Student: The target is a cupin type-2 domain-containing protein from Bacteroidota: MEKITNPNVKLLAKGELFNAKQMAAKAGELLPKHKANKESVLVVLEGECVLTLADTEHTLKQGDSFIVPSEIVHQIKVVKDFRAVHIMTNDIEFKFFK

The starting design is a 90-residue minibinder: MREFRDLSPESRRAFRELVREMIRFLRESGLDPAEVARRVDGHPALRDFVEALEGFGFYAFAVRNYLDNDQPAEAAEELAELLRELEAAR

A model of the two together, with the target as the first chain:
Amino acid sequence: MEKITNPNVKLLAKGELFNAKQMAAKAGELLPKHKANKESVLVVLEGECVLTLADTEHTLKQGDSFIVPSEIVHQIKVVKDFRAVHIMTNDIEFKFFK
Amino acid sequence: MREFRDLSPESRRAFRELVREMIRFLRESGLDPAEVARRVDGHPALRDFVEALEGFGFYAFAVRNYLDNDQPAEAAEELAELLRELEAAR
Repeated sequence: MEKITNPNVKLLAKGELFNAKQMAAKAGELLPKHKANKESVLVVLEGECVLTLADTEHTLKQGDSFIVPSEIVHQIKVVKDFRAVHIMTNDIEFKFFK
Repeated sequence: MREFRDLSPESRRAFRELVREMIRFLRESGLDPAEVARRVDGHPALRDFVEALEGFGFYAFAVRNYLDNDQPAEAAEELAELLRELEAAR
């Protein structure tokens, strides 16, 4: 079984409606599975990852943006040293899975 | 590398008790995110406990992120699951 590695997560900005968090991880790392009760925006600043949604995979590279749908468990595998911004509403709720 | 099973039985018991105390603390605050934040900031030993979870991989990540995202109920539930696993491993 491939080992789950925690990304480095840092709050970048928080307003009245939205917040933005930076997520960073190294090539080869598999990040924790999770879902949220609202959609969010993921913008890749550096590197490359594969985002798996149920049966589909999405390769995301520097400059790409992606709408992470609500209520669908997803997982990121890092392909190249990765840094991204995750933009979400302040009332978003996450559920993390092992 | 140190894992929970590598700890002495006494250390494992002490850690299980700390997890129980944190669950109780979160639940007694009424699971209000503002009250939880205030109480954690006012109790250095509890801050140290959250940092000590760093050795438990997924649980440390989930609990920290739940608390940072004002989800203390989910943090408490995650700690309850951790406690269940620790008691099974004894």

Where do they meet?

Tutor: Mainly along the target's C-terminal stretch, Ile92 to Lys98. On binder helix 4, Phe58, Phe61, Ala62, Asn65 and Tyr66 gather around target Phe96, while binder Tyr59 and Glu85 engage target Lys98. All structures and changes in binding here are computed, not measured.

Student: How does a variant with F58V, A62G, N65L and Q71M compare with the start, our first reference?

Tutor: It is predicted to fall far short. Three of the replaced residues lie against target Phe96, and binder Gln71 hydrogen-bonds to the backbone of target Phe94. The variant has no reliable placement. Smaller side chains may uncover Phe96, but no single mutation can be blamed.

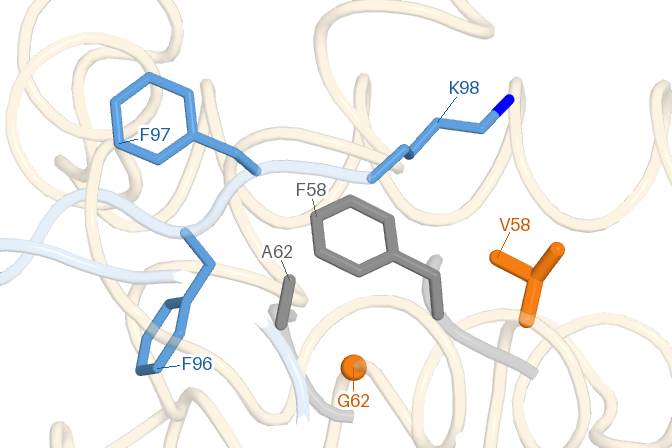
F58V and A62G overlaid on the earlier pose, with old side chains gray, new ones orange, and target Phe96, Phe97 and Lys98 blue. The close-ups each come from a single predicted structure, whose polar contacts are dashed; only those that persist from model to model count as bonds in the text.

Student: Do V50N and F58Y improve the fit?

Tutor: No, predicted binding is about the same, so the reference stays. Binder Tyr58 keeps the packing against target Phe96, Phe97 and Lys98 and adds a hydrogen bond to the Phe96 backbone. However, binder Gly57 loses its backbone bond to target Asn6. Position 50 makes no lasting contact.

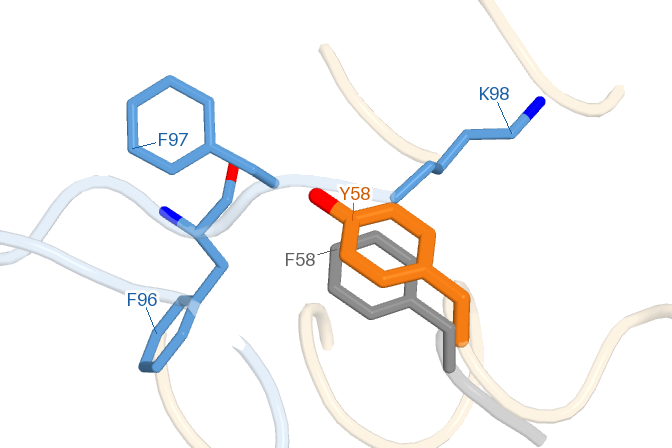
F58Y beside target Phe96, Phe97 and Lys98.

Student: Which way does affinity move with L46R, F58Y, N65T and N69H?

Tutor: Upward, in the prediction, making this the reference. Tyr58 again bonds to the target backbone, and binder Thr65 reaches target Phe94 as well as Phe96. Binder His69 stays against Phe94 but hydrogen-bonds to target Lys21 instead of the Ile92 backbone. Binder Arg46 has no steady partner, and binder Glu74 no longer sits near the like-charged target Glu93. The credit belongs to the set.

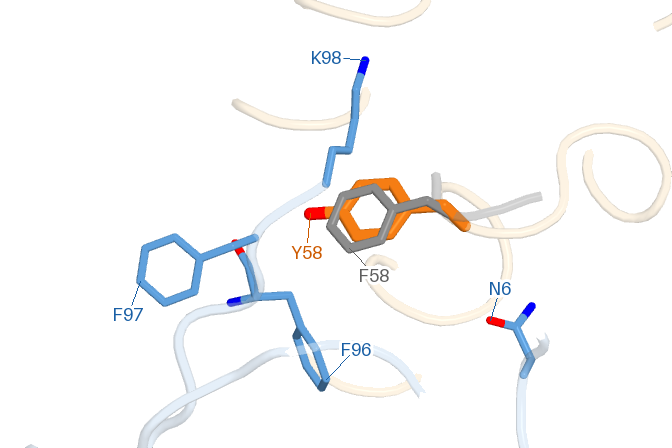
F58Y with target Asn6, Phe96, Phe97 and Lys98.

Student: What do Y59Q and E81N do to binding?

Tutor: They are predicted to weaken it. In the reference, Tyr59 lies against target Lys98 and hydrogen-bonds to it, while Glu81 grazes it. The variant's pose is uncertain, but a looser hold on that lysine is plausible.

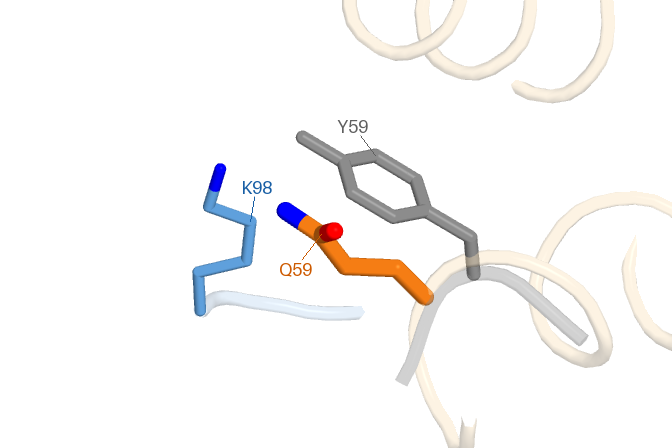
Y59Q overlaid on the earlier pose, beside target Lys98.

Student: How does F49L compare with the reference?

Tutor: Its predicted affinity falls short. Neither side chain at this helix 3 position steadily touches the target, so contacts don't explain the loss.

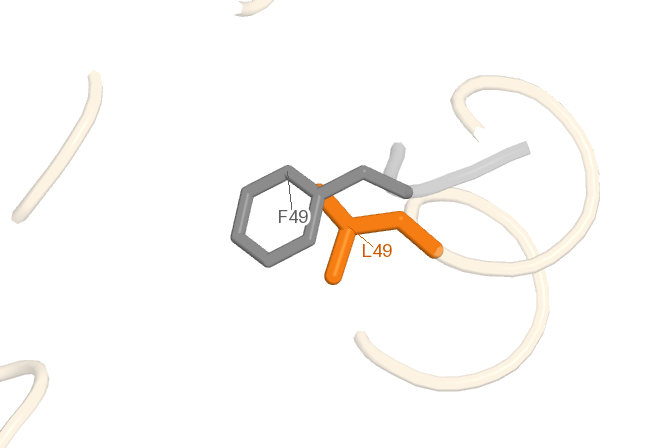
F49L, with the old binder overlaid on the new pose and no target residue nearby.

Student: Do A52G and A60I improve complementarity?

Tutor: Yes, modelled binding improves greatly, and both enter the reference. Binder Ala60 has no steady contact, whereas the larger, branched Ile60 rests against target Asn6. That may extend the interface, though Gly52, in a binder loop without target contacts, could also contribute.

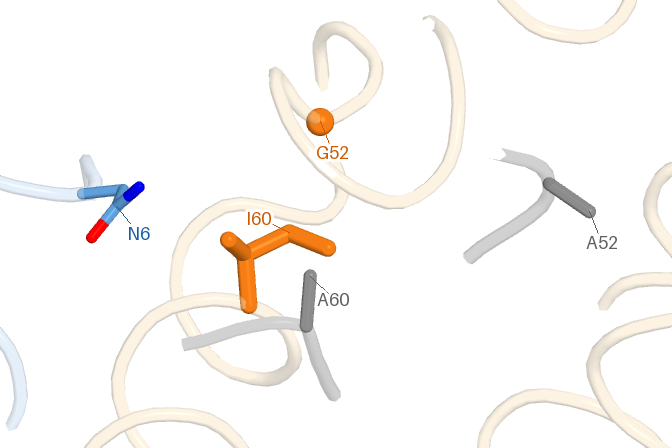
A60I and A52G, with target Asn6.

Student: Where does affinity go with G57T and Y58K?

Tutor: Sharply downward, by prediction, with no dependable pose. Binder Gly57 skims target Ile4 and Asn6, where threonine might crowd. Lysine gives up the aromatic packing of Tyr58 and could bring positive charge near target Lys98.

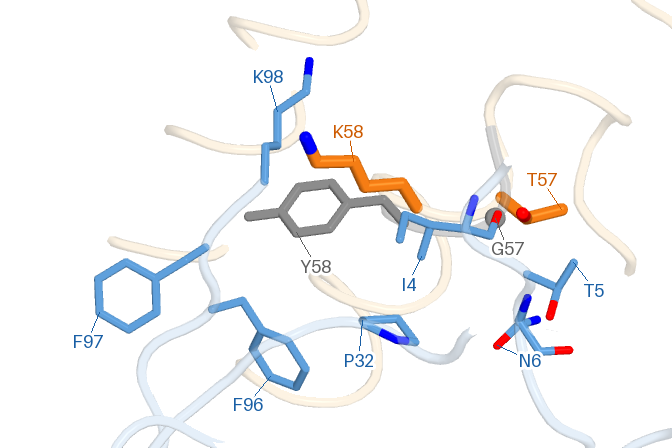
Y58K and G57T overlaid on the earlier pose, near target Ile4, Asn6, Phe96 and Lys98.

Student: What do H69Y and E85F do?

Tutor: They greatly weaken predicted binding. In the current reference, His69 hydrogen-bonds to both target Lys21 and the Ile92 backbone. Tyrosine makes neither bond, although it lies against target Met88 and Phe94. Binder Phe85 gives up the salt bridge to target Lys98. Added bulk seems a poor exchange for these polar contacts.

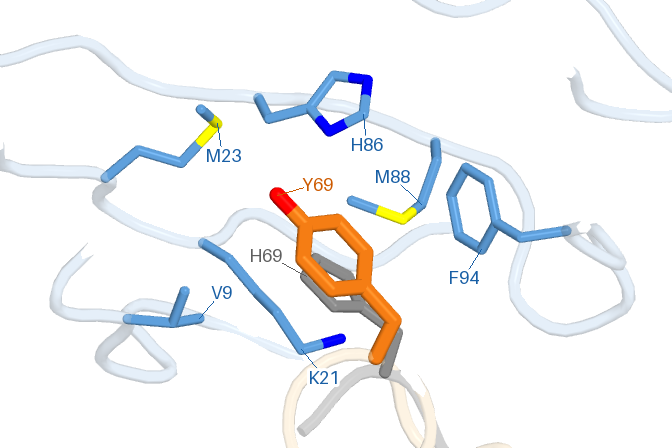
H69Y near target Lys21, Met88 and Phe94, with the old binder overlaid on the new pose.

Student: How does D48P compare?

Tutor: It is predicted to outperform the reference, and replaces it. Binder position 48 has no steady target contact either way, but binder Glu81 gains a salt bridge with target Lys98. Proline restricts the backbone and might adjust helix 3, though that link is only an inference.

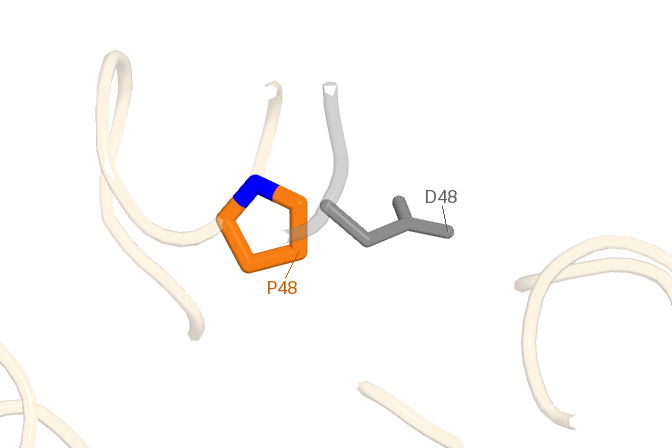
D48P, with no target residue close enough to draw.

Student: Do D68S, H69D, Q71S and E81A improve the interface?

Tutor: No, computed binding becomes far worse, and the pose is unresolved. This step removes the charges that pair binder Asp68 with target Lys21 and binder Glu81 with target Lys98. It also shortens His69 and Gln71, which bond to the target backbone. Any of these could matter.

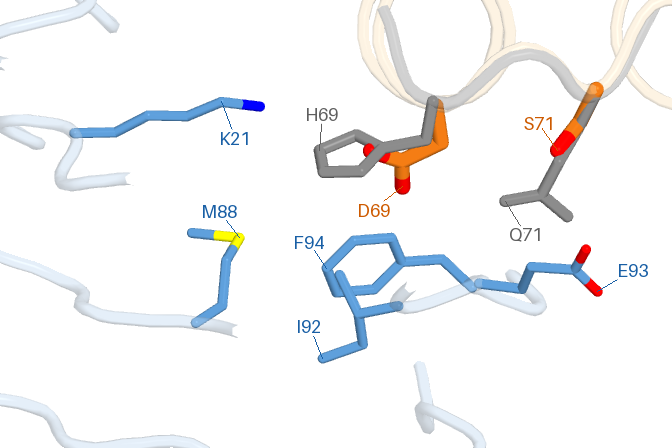
H69D and Q71S overlaid on the earlier pose, near target Lys21, Ile92, Glu93 and Phe94.

Student: Which direction does affinity take with G55Y and Q71F?

Tutor: Steeply downward in the prediction, leaving no trustworthy pose. Gln71 lies against target Glu93 and Phe94 and bonds to the latter's backbone, which a phenylalanine side chain cannot do. Gly55 just brushes target Lys3, and tyrosine might strain that binder loop.

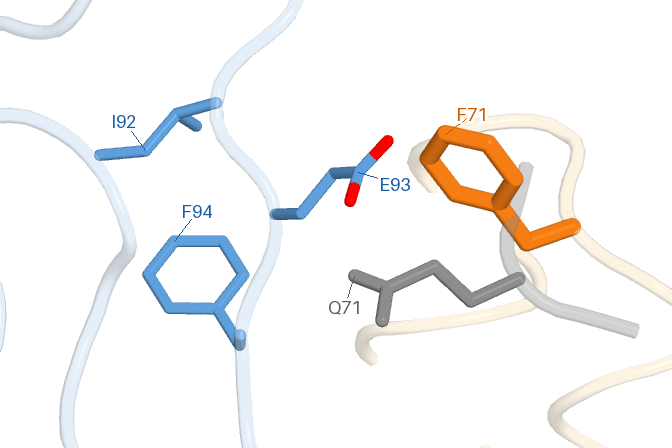
Q71F beside target Ile92, Glu93 and Phe94.

Student: What do G57L, Y58M, A62Y and Y66E do to binding?

Tutor: They are expected to weaken it severely. Binder Tyr58 and Tyr66 each cover target Phe96 and bond to its backbone. Both rings go, while two small residues near the target become bulky. Lost packing and crowding are both possible, but no clear pose emerges.

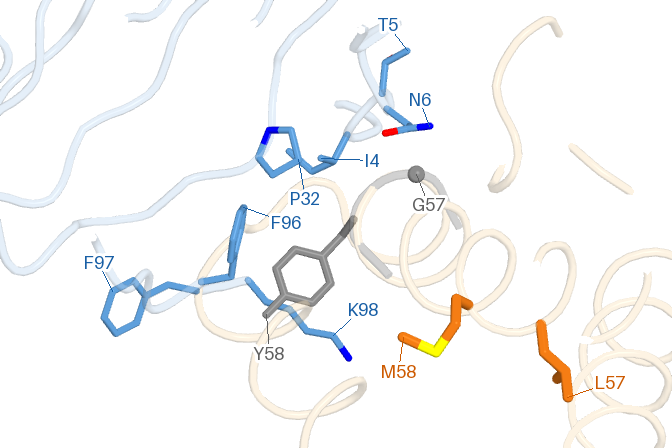
Y58M and G57L overlaid on the earlier pose, near target Ile4, Asn6, Phe96 and Lys98.

Student: How does I60L compare with the reference?

Tutor: Its predicted affinity falls far short. Leucine loses the contact with target Asn6, and the salt bridge from binder Asp68 to target Lys21 disappears too. Since leucine and isoleucine are isomers, this suggests that the position of the branch matters, beyond hydrophobicity.

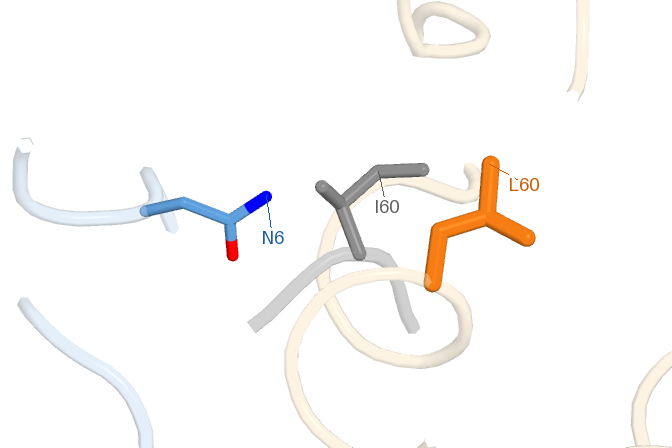
I60L beside target Asn6.

Student: Do G55Y, F61Y, H69D and E85Q improve the fit?

Tutor: No, modelled binding worsens greatly, without a settled pose. Binder Phe61 nestles among target Asn6, Pro7, Val9, Pro32 and Phe96, a largely nonpolar setting that may not suit a hydroxyl. But the His69 hydrogen bonds are also at stake, and this step cannot separate the mutations.

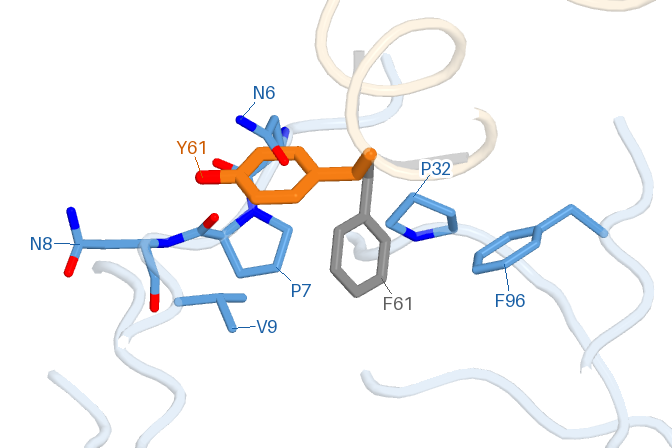
F61Y overlaid on the earlier pose, among target Asn6, Pro7, Val9, Pro32 and Phe96.

Student: Which way does affinity move with Y58V?

Tutor: Far downward, as computed. Valine touches target Ile4, Pro32 and Lys98, but loses Phe96, Phe97 and the backbone hydrogen bond. Binder Tyr59 also loses its bond to Lys98, and binder Ile60 its contact with target Asn6. New links from binder Gly57 to Asn6 and binder Glu78 to Lys98 apparently cannot compensate.

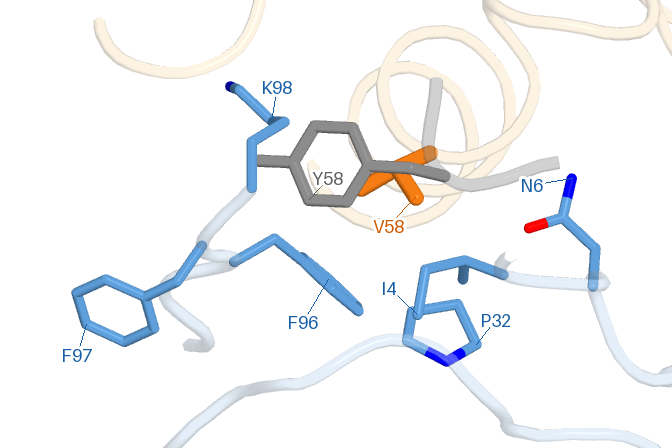
Y58V with target Ile4, Asn6, Pro32, Phe96, Phe97 and Lys98.

Student: What do E54Y and F61E do?

Tutor: They sharply weaken predicted binding, and the variant cannot be placed reliably. Binder Glu54 supplies a salt bridge to target Lys3 that tyrosine cannot, while glutamate at binder position 61 would face mostly nonpolar neighbours. Either could be costly.

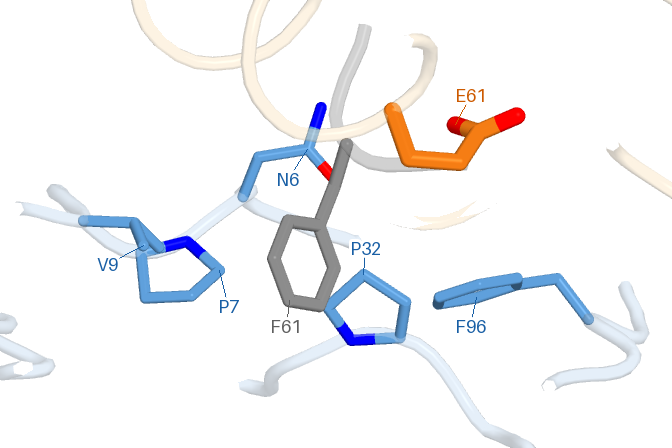
F61E among target Asn6, Pro7, Val9, Pro32 and Phe96.

Student: Which design is best overall?

Tutor: The one carrying L46R, D48P, A52G, F58Y, A60I, N65T and N69H, predicted to bind far better than the start, with a confidently modelled interface: MREFRDLSPESRRAFRELVREMIRFLRESGLDPAEVARRVDGHPARRPFVEGLEGFGYYIFAVRTYLDHDQPAEAAEELAELLRELEAAR

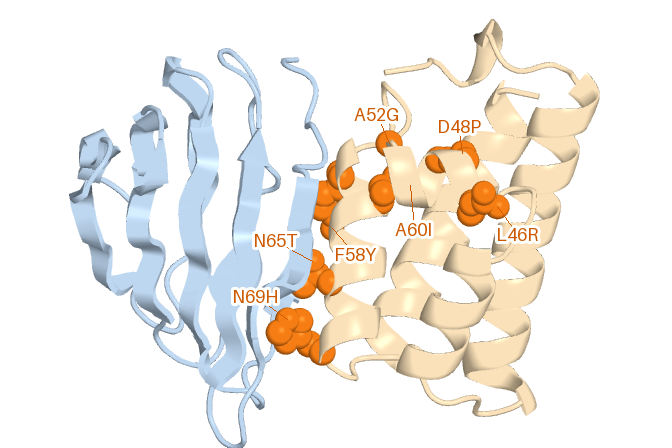
The final complex, with the target pale blue, the binder pale orange and side chains changed from the start as orange spheres.

Student: So what does this target want from a binder?

Tutor: The predictions favor aromatic rings around target Phe96, supplied by binder Tyr58, Phe61 and Tyr66, with both tyrosines bonding to its backbone and compact Ala62 and Thr65 alongside. They favor binder Ile60 against target Asn6, and polar His69 and Gln71 bonding along the target backbone. Around the edge, binder Glu54, Asp68 and Glu81 pair with target Lys3, Lys21 and Lys98, respectively, and binder Tyr59 also holds Lys98.

Single mutations support proline at binder position 48 and argue against valine at 58 or leucine at 49 or 60. Less directly, the combined steps discourage charge in the aromatic cluster, bulk at binder Gly55 or Gly57, and removing the partners of the target's lysines.